The site on this ubiquitin-like domain-containing protein from Nepetoideae posed a mixed chemical problem. It offered a strand edge with backbone groups free to hydrogen-bond and, beside it, a helix with nonpolar side chains, all bordered by charged residues, mostly basic.

Target: MEGRATTSGKSRLDQPLQHKTVVAIKSQDGDTAYYRVEREKKIGVLLSIYCKGRNIKKSDVTFIHDGVRIQPTKTFIQLGIKDGDEIDAMVHQNGGGYLC

Starting nanobody: QVQLVESGGGSVQAGGSLRLSCAASGNTSSLYIMGWFRQGPGKEREGVASINLDYDIEYYTDSVKGRFTISQDNAKNTIYLQMNSLKPEDTAMYFCAGGDGPGFLSRRAENFAYWGRGTQVTVSS

Predicted structure:
């Protein structure tokens, strides 16, 4: 179930159990967007939101973390993304995209 | 239609903290994003932070990253802005904004359809 949910899960009522991490997505034009996201979420959700906010197609952008192309089906934990890490957004020139 | 009401503004010395609240009422099921904008004297309104209500994903501008935290309480249709380590440059009228477009996190005011009246934050040195 990947839709909207404020999952209470195993959380205690008096304790925040949401484990979030801060990531930056850096575009080729130098613009940086900062996001705070639950680290157990699939990263594809964030990447889709980033693309919609910039009015670009996901197929026209490659996202890179630590020199490796991101697989959107992986979680932040599975990708080893740490708090404060950066993701590079590289718009495909031959695909008709533009700088992101 | 949606109404947004801010609260929590005030005066504080530099280094201090404030917590803003914004309660949404009306057709709140149409909201996908809520956020905070601010306008200082003689400046244009600028985005501060926003949150995608469905995915609980937070967005921040550079100038407040690490100092401000946006959050939501879905049961109360309310978002908050916790402002820590306040600086005189944070002095502004703070506006709550709501957007009914799906899936966007945006710093651009044009992407938000609903606006509160604002709450003043004044940070003295």
């Amino acid at each position: 179930m990947e839709g909207r949910a404020t999952t209470s899960g195993k959380s205690r009522l008096d304790q925040p159990l949401q484990h979030k991490t801060v990531v930056a997505i850096k575009s080729q034009d130098g613009d940086t967007a900062y996001y705070r996201v639950e680290r157990e979420k699939k990263i594809g959700v964030l990447l889709s939101i980033y693309c919609k906010g910039r009015n670009i197609k996901k197929s026209d952008v490659t996202f890179i973390h630590d020199g490796v192309r991101i697989q959107p089906t992986k979680t932040f934990i599975q990708l080893g993304i740490k708090d404060g890490d950066e993701i590079d957004a590289m718009v495909h020139q031959n695909g008709g995209g533009y700088l992101c | 239609q949606v109404q947004l009401v801010e609260s929590g503004g005030g005066s504080v010395q530099a280094g201090g903290s404030l917590r803003l609240s914004c309660a949404a009422s009306g057709n709140t099921s149409s909201l996908y994003i809520m956020g905070w904008f601010r306008q200082g004297p003689g400046k244009e309104r600028e985005g501060v932070a926003s949150i995608n209500l469905d995915y609980d994903i937070e967005y921040y501008t550079d100038s407040v990253k690490g100092r401000f935290t946006i959050s939501q309480d879905n049961a109360k249709n309310t978002i908050y802005l916790q402002m820590n380590s306040l600086k005189p440059e944070d002095t502004a009228m703070y506006f709550c904004a709501g957007g009914d477009g799906p899936g966007f996190l945006s710093r651009r005011a044009e992407n938000f359809a609903y606006w509160g009246r604002g709450t003043q934050v004044t940070v003295s040195s």

All structures and effects on binding below were computed predictions, plausible but unmeasured. Numbering runs sequentially along each chain and follows no antibody scheme. Each step made substitutions in the running best, initially the starting nanobody, and only improvements were carried forward.

## Step 1: Ile57Tyr + Phe104Tyr

Predicted affinity with Ile57Tyr + Phe104Tyr was severely compromised. Binder Ile57 had nestled against target Tyr35, Val37 and Leu46, and binder Phe104 against target Lys52 and Gly53. The variant could not be placed reliably. Tyrosine may have crowded position 57, but neither substitution was tested alone.

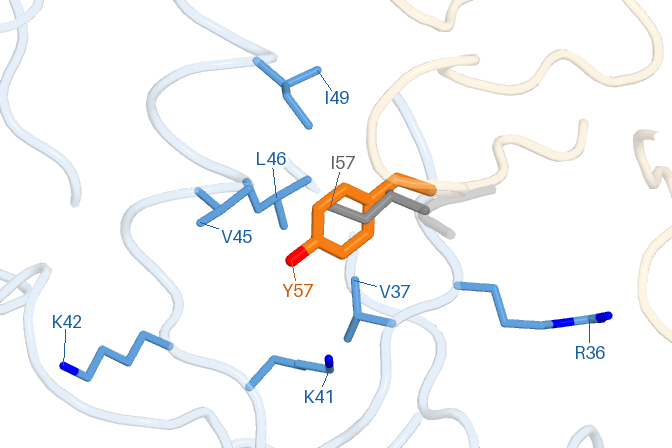
Ile57Tyr near target Val37, Val45 and Leu46, with the old side chain gray, the new one orange and target residues blue. In every panel, a dashed line is a polar contact in that particular model; only those that persist from model to model count as bonds in the text.

## Step 2: Asp56Asn

The Asp56Asn variant was predicted to engage the target about as strongly as the running best, and was set aside. Aspartate had formed a salt bridge with target Lys20 while sitting near the like-charged Glu38. Asparagine instead hydrogen-bonded to Glu38, the pose shifted, and binder Tyr55 left target Ile49. Gains and losses may have cancelled.

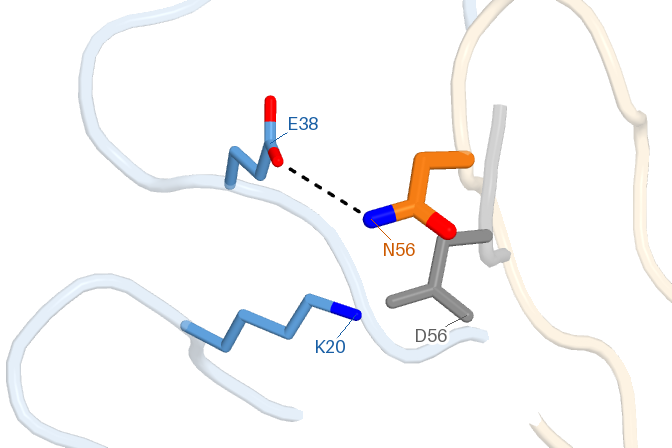
Asp56Asn beside target Lys20 and Glu38.

## Step 3: Ala113Asp

Given Ala113Asp, modelled binding rose, and the substitution was kept. Neither residue at this CDR3 position touched the target consistently, so the contacts did not explain the gain.

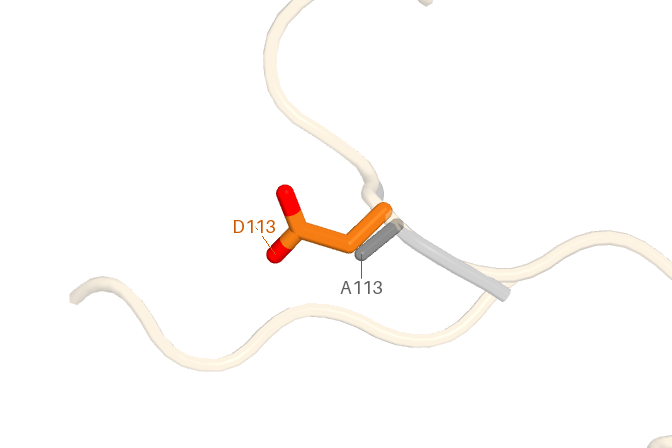
Ala113Asp, with no target residue close enough to draw.

## Step 4: Glu58Arg + Arg107Glu

After Glu58Arg + Arg107Glu, the binder was predicted to hold on far more loosely. Binder Glu58 had formed salt bridges with target Lys20 and Arg36, whereas binder Arg107 had no stable contact in the running best. No dependable pose emerged. Repulsion of the new arginine by that basic pair was a likely, though unisolated, cause.

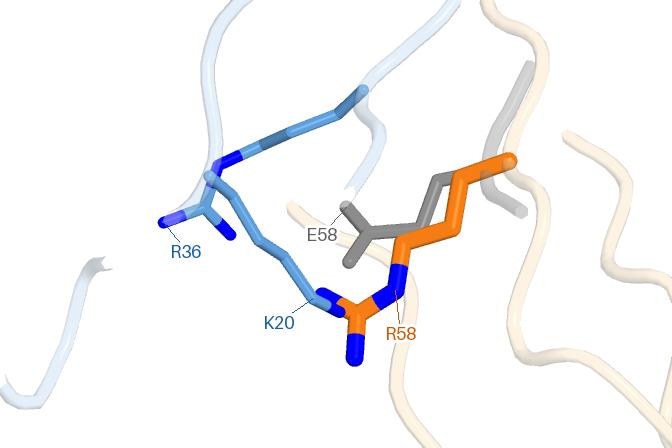
Glu58Arg laid onto the earlier pose, beside target Lys20 and Arg36.

## Step 5: Leu105Val

Making Leu105Val sent computed binding down. Leucine had reached target Tyr35 and Ile49, but valine reached only Ile49, presumably because it is shorter. Binder Arg107 also came near the like-charged target Arg54.

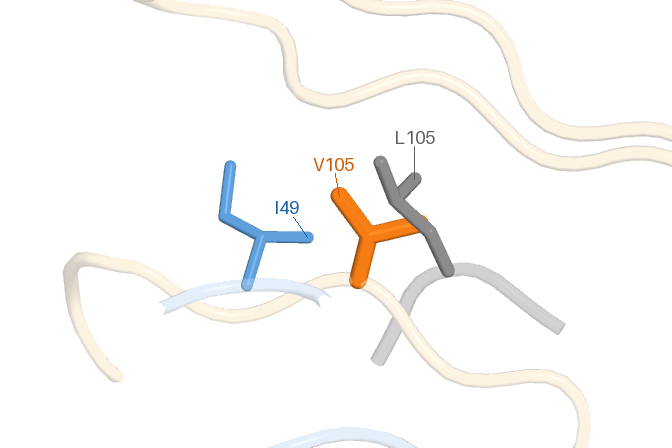
Leu105Val beside target Ile49, with the old binder laid onto the new pose.

## Step 6: Asp56Asn + Gly103Gln

Grafting Asp56Asn + Gly103Gln onto the running best loosened its predicted grip. Binder position 56 lost its salt bridge and only grazed target Lys20 and Glu38, while position 103 lost its faint contact with target Ile49 and Lys52. Either change could have contributed.

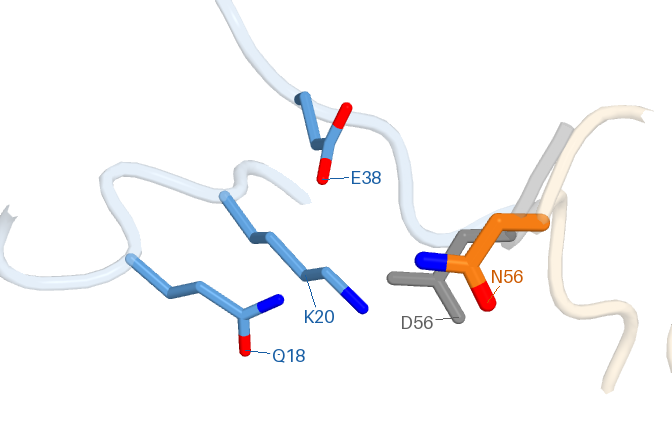
Asp56Asn near target Gln18, Lys20 and Glu38.

## Step 7: Tyr59Trp

Tyr59Trp compromised the expected affinity. Tyrosine had rested on target Ala33 and Tyr35, while tryptophan kept only Tyr35, and binder Arg107 again approached target Arg54. The larger ring apparently fitted this strand surface less well.

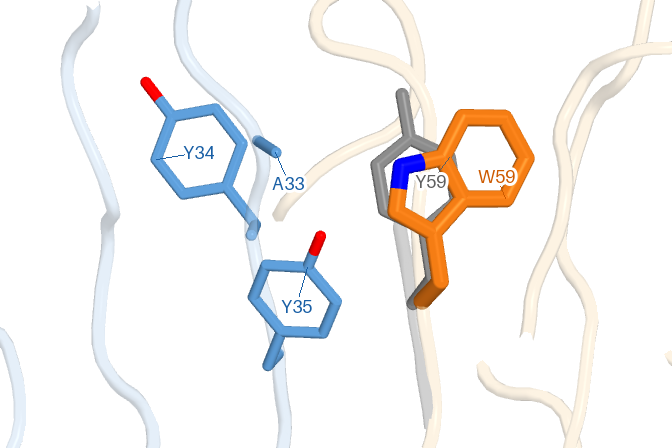
Tyr59Trp beside target Ala33, Tyr34 and Tyr35.

## Step 8: Tyr55His

The Tyr55His variant was predicted to engage the target far more strongly, and became the running best. Tyrosine had leaned on target Val45 alone, whereas histidine lay against both Val45 and Lys41. The smaller ring may have settled more closely at the start of the helix.

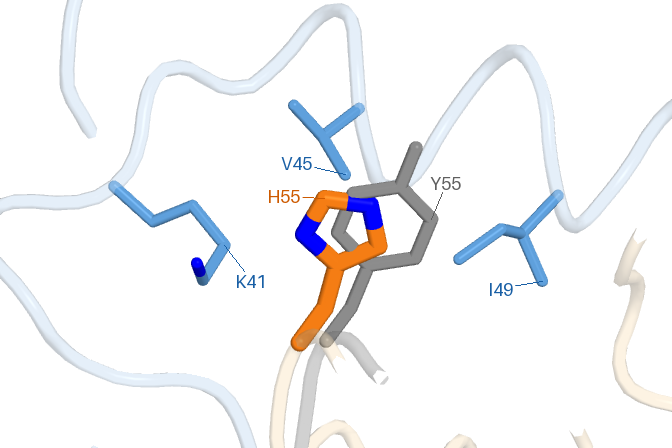
Tyr55His near target Lys41, Val45 and Ile49.

## Step 9: Glu58Asp + Gly103Asp

Given Glu58Asp + Gly103Asp, modelled binding dropped sharply. Binder Asp58 kept the salt bridge to target Lys20 and the backbone hydrogen bond to target Arg36, but lost the Arg36 salt bridge. Binder Asp103 gained contact with target Lys52. The shorter acid at 58 probably could not span both bases, though replacing a flexible glycine may also have cost something.

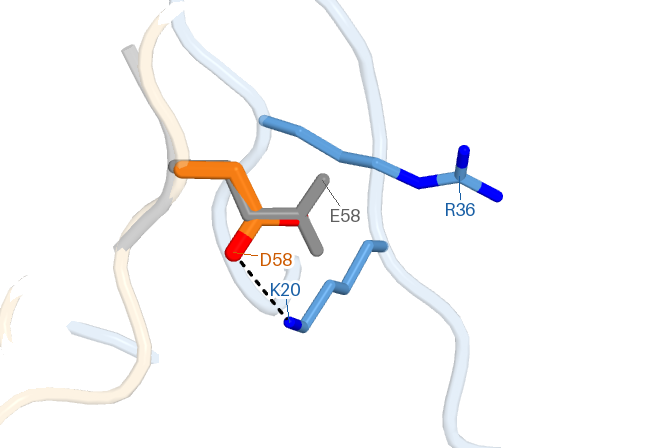
Glu58Asp beside target Lys20 and Arg36.

## Step 10: Phe104Ile + Ser106Thr

After Phe104Ile + Ser106Thr, the predicted hold was about as tight as before, and neither was kept. Isoleucine only brushed target Gly53, where phenylalanine had covered Lys52 and Gly53. Binder position 106 made no lasting contact either way. The aromatic ring thus seemed dispensable.

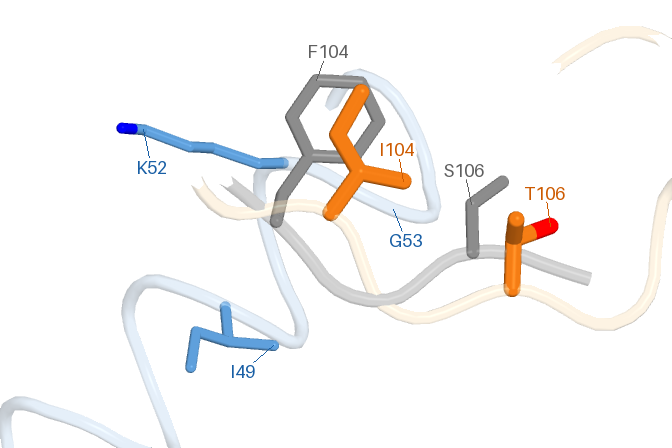
Phe104Ile + Ser106Thr, shown with target Ile49, Lys52 and Gly53.

## Step 11: Asp56Asn + Asn111Asp

Making Asp56Asn + Asn111Asp sent computed binding up, and both were carried forward. Binder Asn56 kept a backbone hydrogen bond to target Lys20 and hydrogen-bonded to both Lys20 and Glu38, replacing a salt bridge and a like-charge pairing. Binder Asp111 had no regular partner, and binder Arg107 lost its salt bridge to target Asp31. A neutral amide plausibly suited these opposite charges, but Asp56Asn alone had changed little, so His55 or Asp111 may have mattered.

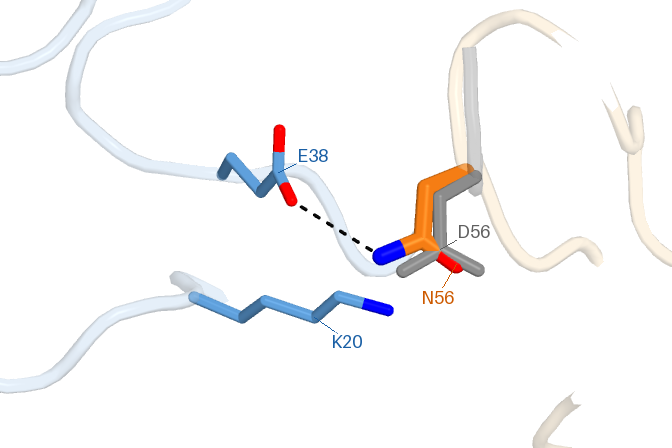
Asp56Asn with target Lys20 and Glu38.

## Step 12: Asn56Thr + Phe104Trp

Grafting on Asn56Thr + Phe104Trp greatly loosened the predicted grip. Threonine lost the hydrogen bonds to target Lys20 and Glu38, while tryptophan retained phenylalanine's contacts. Binder His55 lost a backbone hydrogen bond to target Lys41, binder Ile57 traded target Lys41 for Tyr35, and binder Arg107 regained target Asp31. The lost bonds suggested position 56 as the cause, without clearing tryptophan.

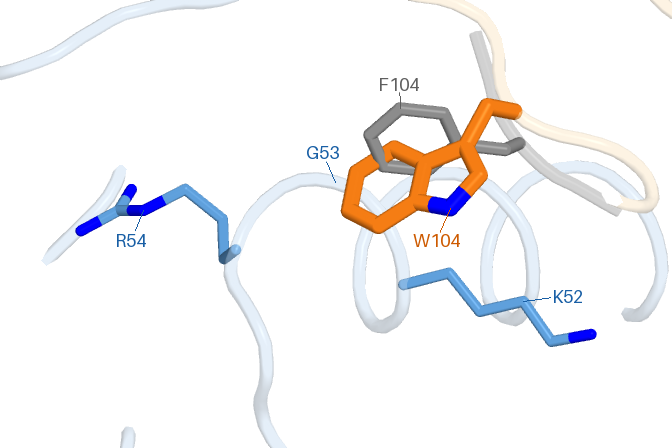
Phe104Trp near target Lys52, Gly53 and Arg54, with the old binder laid onto the new pose.

## Step 13: Asn56His

Expected affinity was compromised by Asn56His. Histidine kept the backbone hydrogen bond to target Lys20 but lost the other bonds to Lys20 and Glu38, suggesting that the amide's geometry mattered. Binder Arg107 paired with target Asp31 but also neared target Arg54.

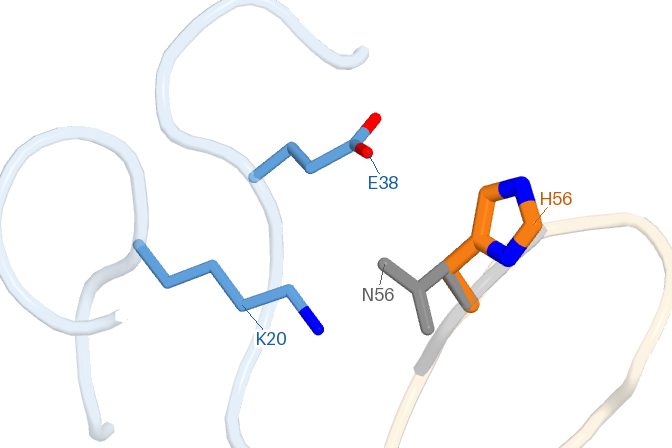
Asn56His beside target Lys20 and Glu38, with the old binder laid onto the new pose.

## Step 14: Asn52Phe + Leu105His

The Asn52Phe + Leu105His variant was modelled to engage about as strongly as the running best, which stayed. Binder His105 gave up target Tyr35 and Ile49 and merely skimmed Lys52 and Gly53, which binder Phe104 left. Binder Phe52 and His55 now pressed on target Ile49, perhaps compensating.

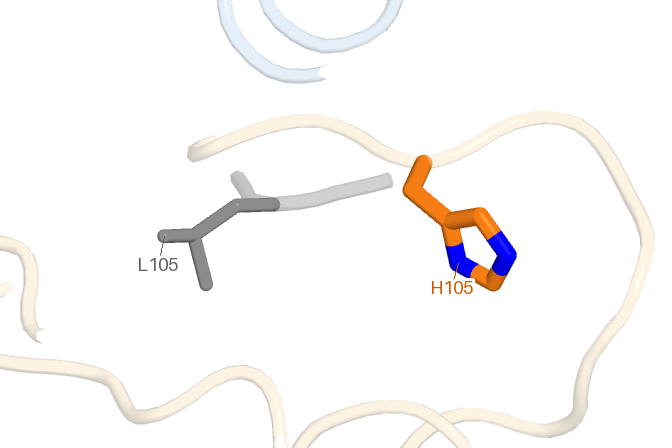
Leu105His, with the old binder laid onto the new pose and no target residue close enough to draw.

## Step 15: Ala109Ile

Given Ala109Ile, predicted binding stayed level, and alanine was retained. Neither side chain met the target consistently, so the extra bulk presumably had nothing to act on.

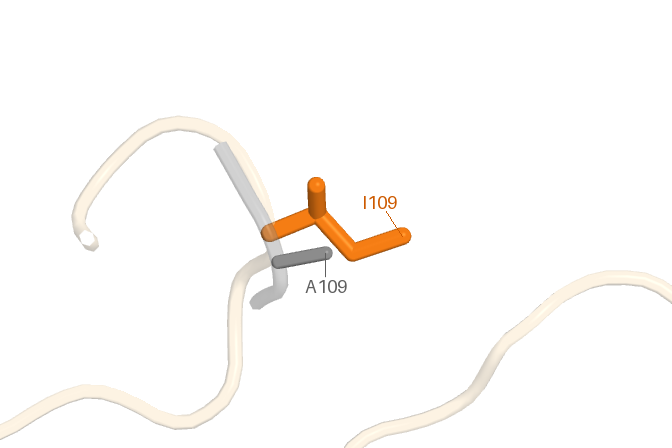
Ala109Ile, with no target residue within drawing range.

## Step 16: Ile57Ala

After Ile57Ala, the binder was expected to hold on far more loosely. Isoleucine had fitted against target Val37, Lys41 and Leu46, and the alanine variant had no trustworthy pose. A methyl group probably left this largely nonpolar space unfilled. Together with step 1, this suggested a need for a close size match.

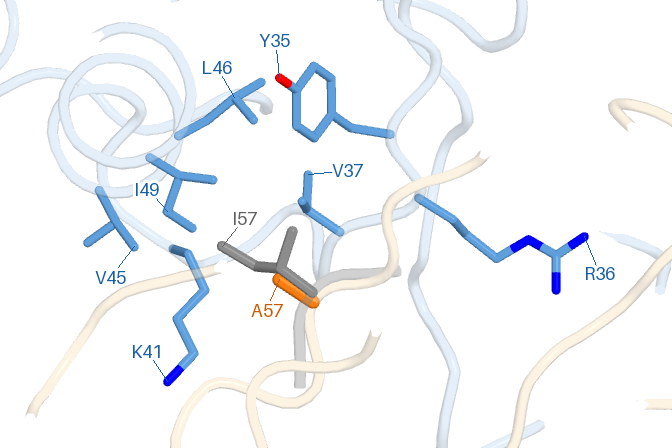
Ile57Ala among target Tyr35, Val37, Lys41 and Leu46.

## Step 17: Tyr59Arg + Leu105Phe

Making Tyr59Arg + Leu105Phe sent computed binding steeply down. Binder Arg59 kept target Tyr35 but lost Ala33 and tyrosine's hydrogen bond to Arg54. Binder Phe105 kept target Ile49 but lost Tyr35. Either substitution could explain the fall, which came despite binder Arg107 regaining its salt bridge to target Asp31.

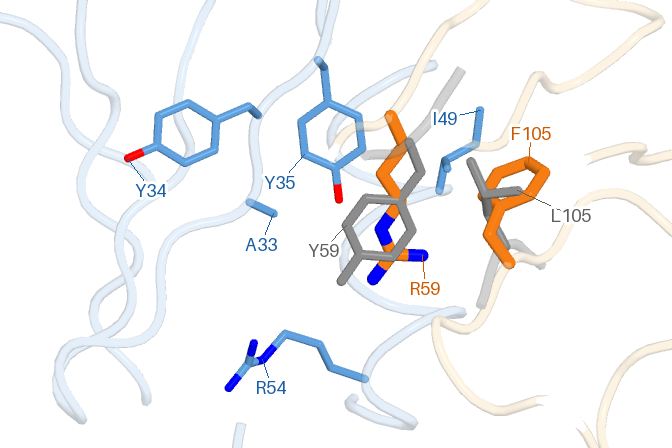
Tyr59Arg + Leu105Phe near target Ala33, Tyr35, Ile49 and Arg54.

## Step 18: Phe104Leu

Grafting on Phe104Leu left the predicted grip about unchanged, and it was not kept. Leucine only glanced off target Lys52, where phenylalanine had covered Lys52 and Gly53, again suggesting that this contact contributed little.

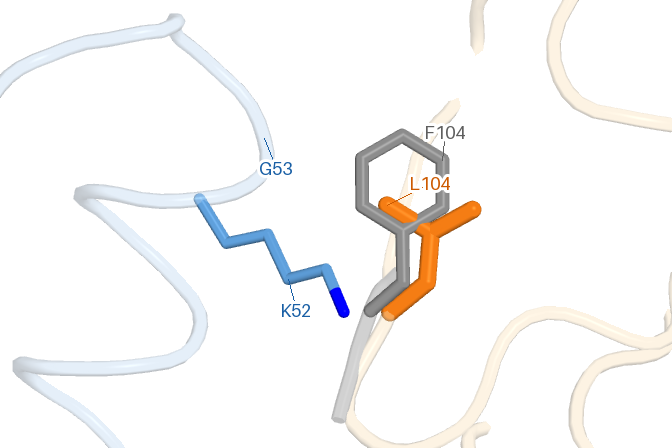
Phe104Leu beside target Lys52 and Gly53.

## The final design

The overall best came from step 11 and carried Tyr55His + Asp56Asn + Asn111Asp + Ala113Asp. It was predicted to bind far better than the start, with a confidently modelled interface.

Final nanobody: QVQLVESGGGSVQAGGSLRLSCAASGNTSSLYIMGWFRQGPGKEREGVASINLDHNIEYYTDSVKGRFTISQDNAKNTIYLQMNSLKPEDTAMYFCAGGDGPGFLSRRAEDFDYWGRGTQVTVSS

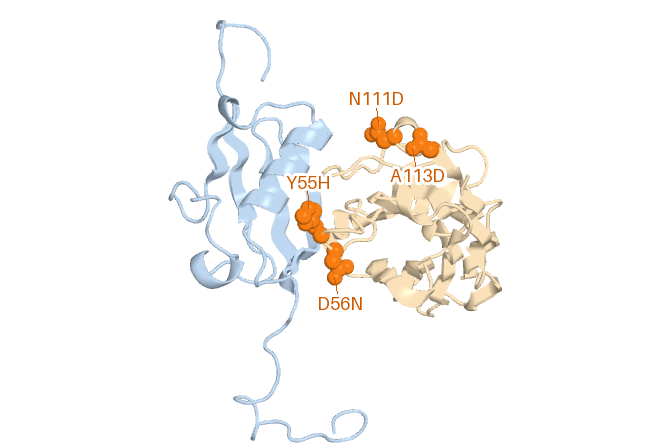
The whole final complex, with the target pale blue, the binder pale orange and side chains that differ from the start as orange spheres.

The predictions favored an interface carried by CDR2. Binder Glu58 and Tyr60 paired backbone to backbone with target Arg36 and Tyr34, and framework Asp62 and Lys65 also met that tyrosine. The preferred binder side chains were a compact histidine at 55, an amide at 56 between target Lys20 and Glu38, isoleucine at 57, an acid at 58 long enough to reach target Lys20 and Arg36, and tyrosine at 59.

In CDR3, the predictions favored leucine at 105 spanning target Tyr35 and Ile49, although histidine was tolerated alongside binder Phe52. Position 104 accepted aliphatic replacements. Aspartates at 113 and 111 accompanied gains without steady contacts, and only the former was tested alone.

The predictions argued against shrinking binder positions 57 or 105, and against histidine at 56 or tryptophan at 59. Less certainly, because these came in pairs, they disfavored threonine at 56, tyrosine at 57, a shortened or reversed charge at 58, and arginine at 59.